The target is dihydrofolate reductase from Chamaesiphon.

Target sequence: MVQKILIAAIDKDGGIGKDGYMPWHYPADLKLFMNLTMGHTIVMGRKTFDGMFDREKAPLKGRQNIVVTSQAEEYRSKFAPEHSPSHLNFTTDINCGDIELEADAKIFYCGGANLYQQVIQRLDLDIIYLSRLDESYDCDTFFPQNPQSSDVEFEPYIPPYLTQSFSDKMSGSKPFTFQIYTPKPLIIY

Starting minibinder sequence: MAKFLGVEVVGDKKIYSAELTYKGNTLKYNVVLPADFTDEEVEASMEFAAEKMSEVLKALYDNKDQ

Predicted starting complex, target first:
Amino acid sequence: MVQKILIAAIDKDGGIGKDGYMPWHYPADLKLFMNLTMGHTIVMGRKTFDGMFDREKAPLKGRQNIVVTSQAEEYRSKFAPEHSPSHLNFTTDINCGDIELEADAKIFYCGGANLYQQVIQRLDLDIIYLSRLDESYDCDTFFPQNPQSSDVEFEPYIPPYLTQSFSDKMSGSKPFTFQIYTPKPLIIY
Amino acid sequence: MAKFLGVEVVGDKKIYSAELTYKGNTLKYNVVLPADFTDEEVEASMEFAAEKMSEVLKALYDNKDQ
Repeated sequence: MVQKILIAAIDKDGGIGKDGYMPWHYPADLKLFMNLTMGHTIVMGRKTFDGMFDREKAPLKGRQNIVVTSQAEEYRSKFAPEHSPSHLNFTTDINCGDIELEADAKIFYCGGANLYQQVIQRLDLDIIYLSRLDESYDCDTFFPQNPQSSDVEFEPYIPPYLTQSFSDKMSGSKPFTFQIYTPKPLIIY
Repeated sequence: MAKFLGVEVVGDKKIYSAELTYKGNTLKYNVVLPADFTDEEVEASMEFAAEKMSEVLKALYDNKDQ
């Protein structure tokens, strides 16, 4: 079955970006992202794609890149001559229902903020991978906040059906906390 | 293979501590579960957590091209 995964890195204030890019450098987090997504499917919003493409960082090699945009037809025309649909494709549907996927595909939703909000509100996620950075980076875009959180500390909005979490402090030159949120295990009879 | 280190009750949650070692690197991690999980649910969650943390260790310490 297809796994729907959200993957994000957030700063201490819940920030995910500034001026269309990530204003930090965490090599271990980048390595996790690249290795976890390799050979699978990544999904991003239009603004995230535009920013990464302008800096020659999208489409990422070794995986299917899907861009969610209301301008899917325009983007498909622009990029189709240079990219196969199995490497770079465009859709208006955050479920990617119009895109052929393998039965056991892993789909990683990679942001930006609007895509995270829509995915959290409208999809049933199997996993959230969340890197929590210990510093603030003066971001202008943010991960969805828990509406019941206090004003003292940012709490990301984790859908209530993701009832268990795993976490570890990643050591190195720039430490961060890596968290995994999953649903309650299904006990099969 | 994951090694169980202990459990602590915090409000309506239980925090299970465990560790894995891969290529000489030890990852100590917490699994936070609702306190009302059955023993079967806890066992399944701890097995799944170990699988995912093994993937994290491999992603960090395997020599893969990017």

The effect of each mutation is inferred from modelling, so structures and outcomes alike are computed rather than measured.

The first mutant, A49V, shows a large decline in predicted affinity from the starting baseline. Ala49, in the binder's first helix, packs against target Phe166, whereas the valine mutant cannot be placed on the target with confidence. A branched side chain probably needs more room than this close contact allows.

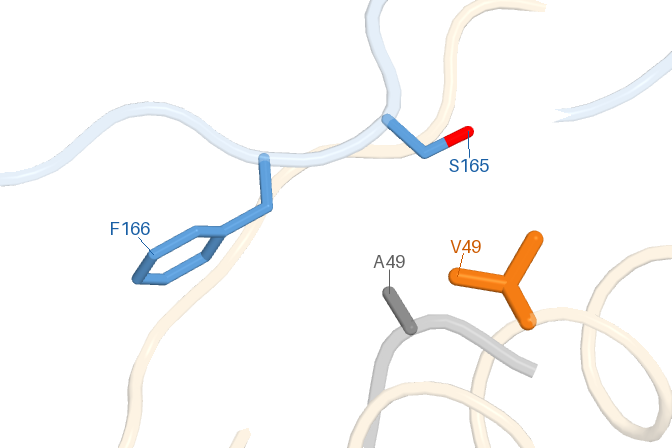
A49V beside target Ser165 and Phe166, with the old side chain in gray, the new one in orange and target residues in blue. Dashes in these pictures mark polar contacts in a single prediction; some don't hold up in repeat predictions, and the text doesn't count them.

In the A44E/K52R mutant, predicted recognition of the target is poorer. On the same helix, Ala44 only grazes target Pro185, while Lys52 lies near the like charge of target Lys106. Arginine keeps that positive charge, and glutamate adds a negative one beside a nonpolar residue. No reliable pose emerges, and neither mutation can be blamed individually.

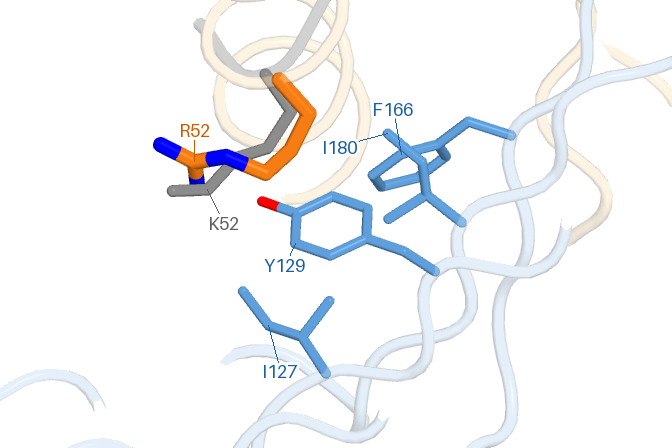
K52R near target Ile127, Tyr129, Phe166 and Ile180, with the mutant laid onto the earlier design's pose.

N30H/S45H is predicted to stabilize the complex greatly and becomes the baseline. Asn30, in the binder's third strand, makes a backbone hydrogen bond with target Ser167. His30 instead pairs with the backbone of target Phe166, packs against that residue and hydrogen bonds to target Asp168. Binder Lys28 and Val32 gain backbone bonds to target Asp168 and Gln164, respectively, suggesting that the two strands pair in a new register. In the helix, Ser45 gives up a hydrogen bond to target Gln164, while His45 bonds to target Thr163 and rests on Pro185. Histidine offers both a flat packing surface and polar nitrogens, although this mutant alone cannot apportion the credit.

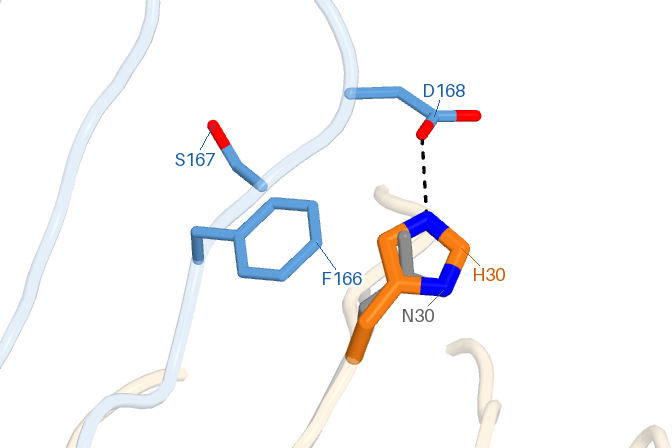
N30H beside target Phe166, Ser167 and Asp168.

For H30Q/M53A, predicted affinity falls far below the baseline. Gln30 returns to backbone pairing with target Ser167, and binder Lys28 loses its contacts with target Asp168. In the helix, Met53 packs on target Ser165, Phe166 and Ile180, but the short alanine reaches only Phe166. Either the altered pairing or the reduced packing could be responsible.

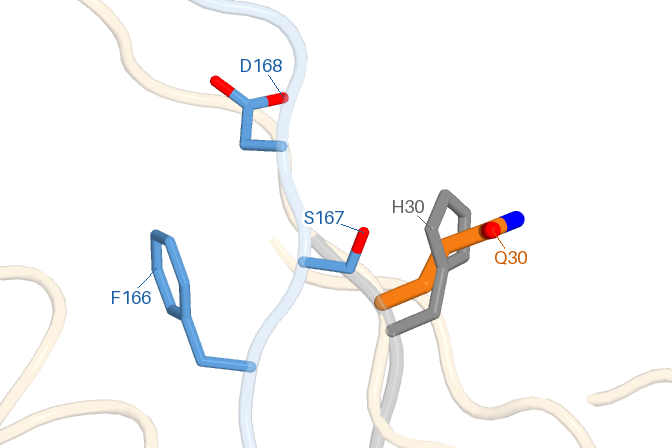
H30Q beside target Phe166, Ser167 and Asp168.

With H30D, modelled recognition is much poorer. The binder shifts, Asp30 pairs with target Ser167, and the backbone bonds made by binder Lys28 and Val32 disappear. Aspartate has no ring to lay against target Phe166, and its charge is ill suited to target Asp168.

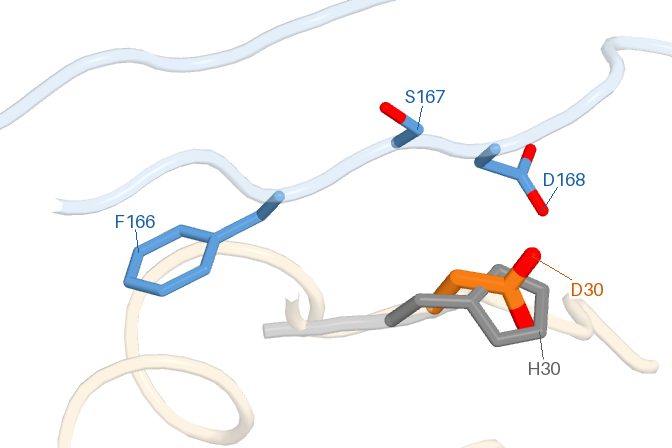
H30D beside target Phe166, Ser167 and Asp168.

K28N/H30Q is expected to destabilize the complex severely. In the baseline, both strand residues contact target Asp168, but the mutant has no dependable pose. Because His30 is replaced too, the result says little about Lys28 itself.

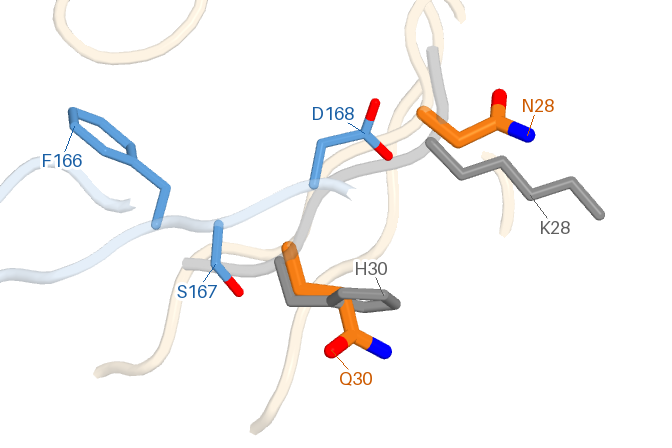
K28N/H30Q near target Phe166, Ser167 and Asp168.

H30Q alone brings a steep decline in predicted affinity. The histidine's contacts with target Phe166 and Asp168 give way to an uncertain placement of the binder. This mutation is enough to account for both double mutants containing it. Since neutral glutamine fares badly, as aspartate does, the likely common cause is loss of the imidazole ring, with its combined packing and hydrogen bonding.

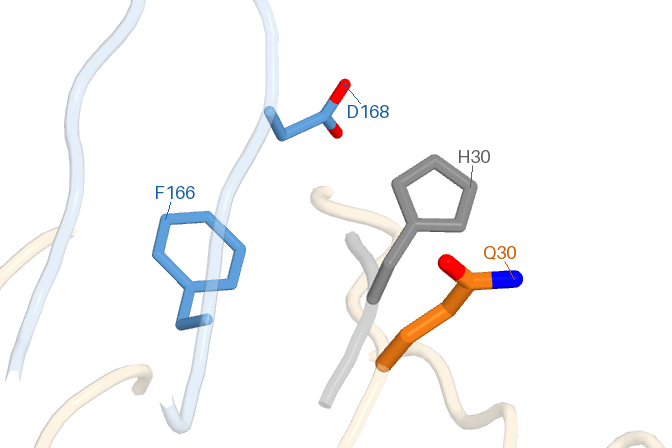
H30Q beside target Phe166 and Asp168.

In the M53W mutant, predicted recognition is better, and the mutation is carried forward into the baseline. Tryptophan keeps the methionine's contacts with target Ser165, Phe166 and Ile180, extends to Ser167 and Phe178, and adds a hydrogen bond to Ser165. The broad indole plausibly fills this largely hydrophobic patch more completely while also offering a hydrogen bond donor.

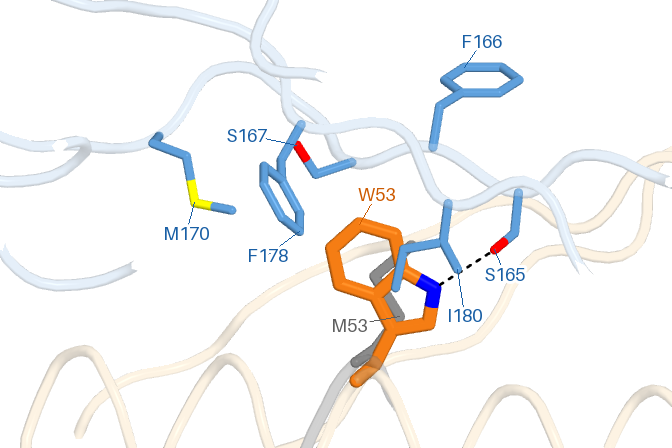
M53W among target Ser165, Phe166, Ser167, Met170, Phe178 and Ile180.

Q66M leaves the modelled stability of the complex essentially unchanged and is not retained. At the binder's C-terminus, Gln66 brushes target Asn35 and Met38, and methionine makes equally faint contact with target Pro27 and Lys31. A greasier side chain apparently gains little where it is hardly buried.

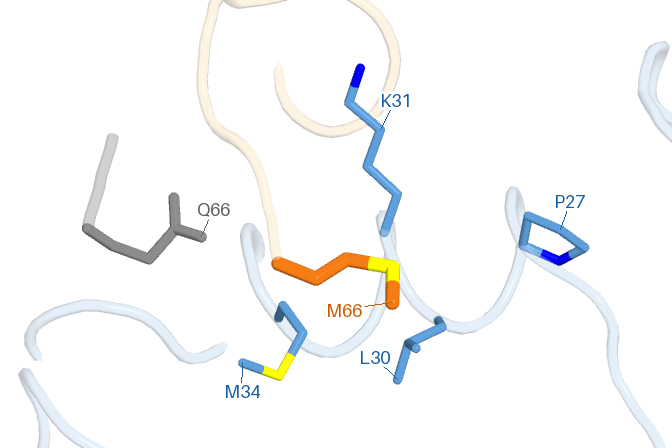
Q66M near target Pro27, Leu30, Lys31 and Met34, with the old binder laid onto the new pose.

For F48L/A59I, predicted affinity stays level with the baseline, which is kept. Both positions lie in the binder's helix. Phe48 packs on target Thr182 and Leu186, while the smaller leucine retains only Thr182. Ile59 keeps the alanine's contacts with target Leu32 and Leu36 and adds packing on Lys31 and Asn35, but loses the backbone hydrogen bond to Asn35. Binder Ala44 also parts from target Ile188, and binder Lys52 from target Ile127 and Lys106. Gains and losses may cancel, or each may be minor.

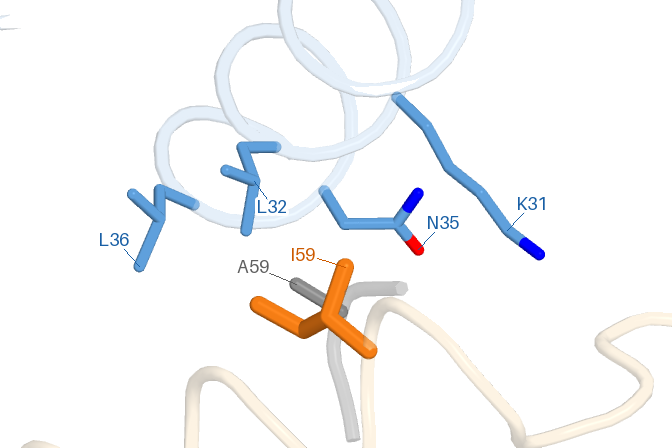
A59I against target Lys31, Leu32, Asn35 and Leu36.

In the H45Y mutant, predicted recognition is intact but no better, so histidine stays. In the current baseline, His45 lies against target Lys184 and Pro185. Tyrosine instead packs on target Thr163 and Leu186 and hydrogen bonds to the Leu186 backbone. This helix position seems to accept either polar ring.

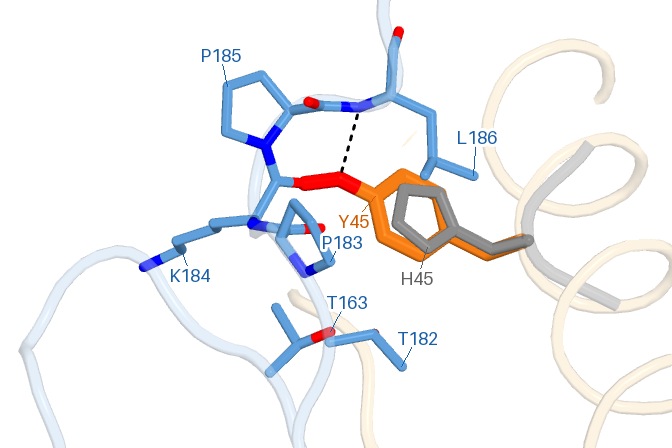
H45Y near target Thr163 and the stretch from Thr182 to Leu186.

Y29E/A59Y is predicted to destabilize the complex sharply, and no trustworthy pose is found. Tyr29, in the pairing strand, makes only glancing contact with target Phe166 and Ser167, while Ala59 sits close against target Leu32, Asn35 and Leu36. Tyrosine may be too large for a site that accommodates isoleucine, or glutamate may unsettle the binder's sheet. The two effects cannot be separated.

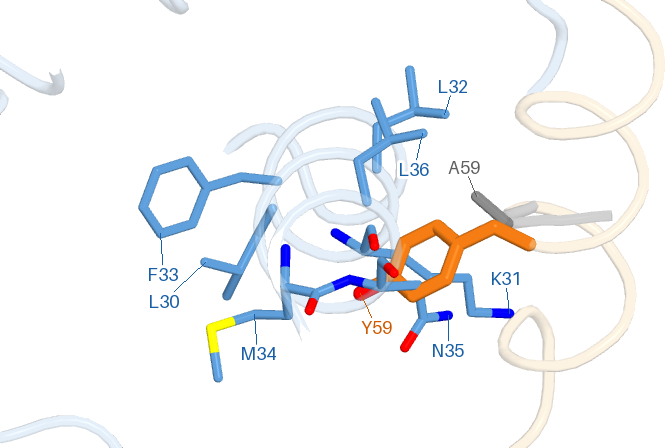
A59Y near target residues Leu30 to Leu36, with the mutant laid onto the earlier design's pose.

V56I shows no real departure from the baseline in predicted affinity and is set aside. Val56, in the helix, packs on target Leu32 and Phe178, and isoleucine additionally reaches target Leu36, Tyr129 and Ile180. The contacts do not explain why this wider packing brings no benefit.

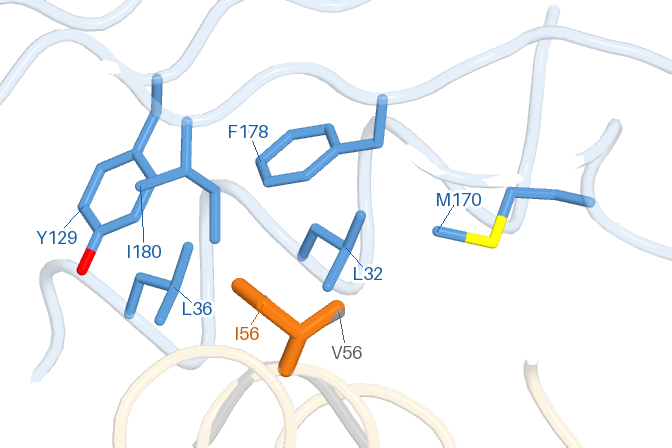
V56I among target Leu32, Leu36, Tyr129, Met170, Phe178 and Ile180.

With L60Q, modelled recognition is preserved, and the baseline stands. Leu60, late in the helix, packs on target Ala28, Leu32 and Met170. Glutamine gives up this packing but keeps the backbone hydrogen bond to target Lys31, and both it and binder Tyr61 gain hydrogen bonds to target Ser171. These polar contacts may compensate for the lost hydrophobic ones.

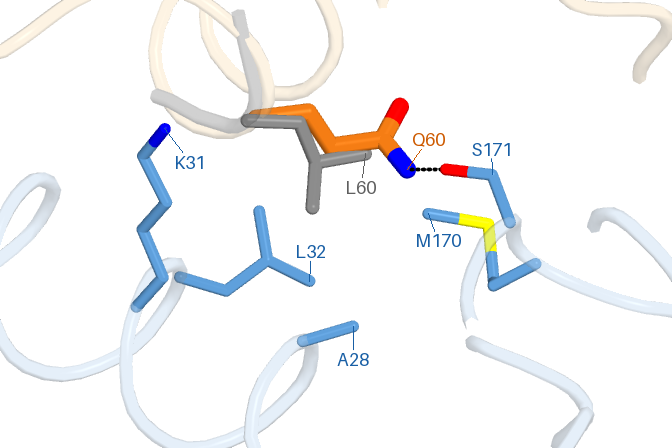
L60Q near target Ala28, Lys31, Leu32, Met170 and Ser171.

Q66E is expected to leave the complex about as stable as before and is not adopted. The terminal glutamine's faint contacts with target Asn35 and Met38 vanish, and glutamate finds no lasting partner, consistent with a position outside the working interface.

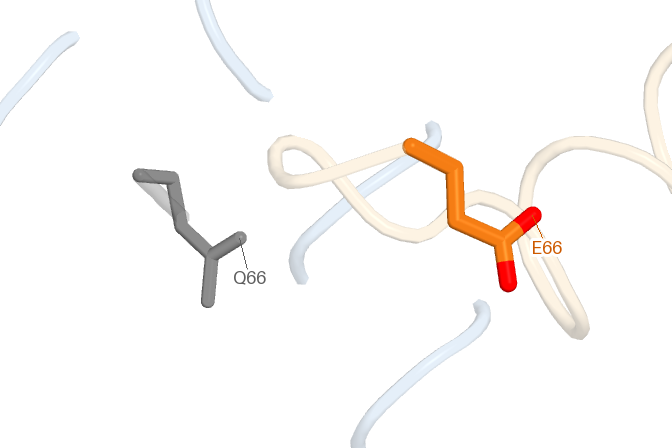
Q66E, with the old binder laid onto the new pose and no target residue close enough to be drawn.

The best design overall is N30H/S45H/M53W, which has a confidently modelled interface and is predicted to bind far better than the starting minibinder.

Final sequence: MAKFLGVEVVGDKKIYSAELTYKGNTLKYHVVLPADFTDEEVEAHMEFAAEKWSEVLKALYDNKDQ

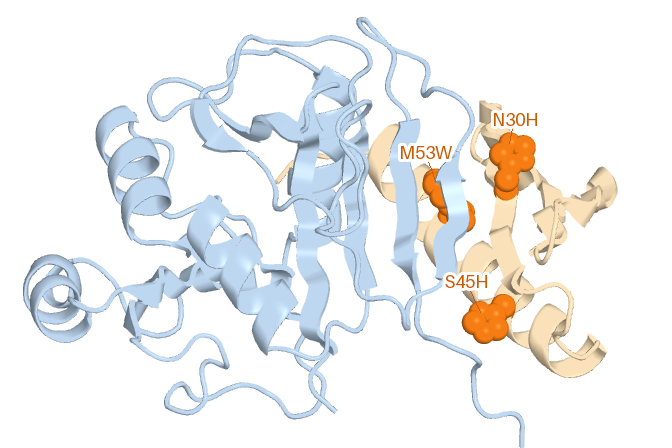
The final complex, with the target in pale blue, the binder in pale orange and side chains that differ from the start as orange spheres.

The predictions favor a binder that pairs a strand with target Gln164 to Asp168, through the backbone at positions 28, 30 and 32, and lays a helix across the neighboring hydrophobic surface. They favor histidine at binder position 30, against target Phe166 and Asp168, and tryptophan at 53, reaching target Ser165, Phe178 and Ile180. Position 49 appears to need a small side chain, judging from the starting design. There is more latitude elsewhere in the binder: histidine or tyrosine at 45, valine or isoleucine at 56, leucine or glutamine at 60, and any of the residues tried at 66. The changes to avoid are glutamine or aspartate at 30, valine at 49, and the pairs A44E/K52R and Y29E/A59Y, whose individual effects remain unresolved.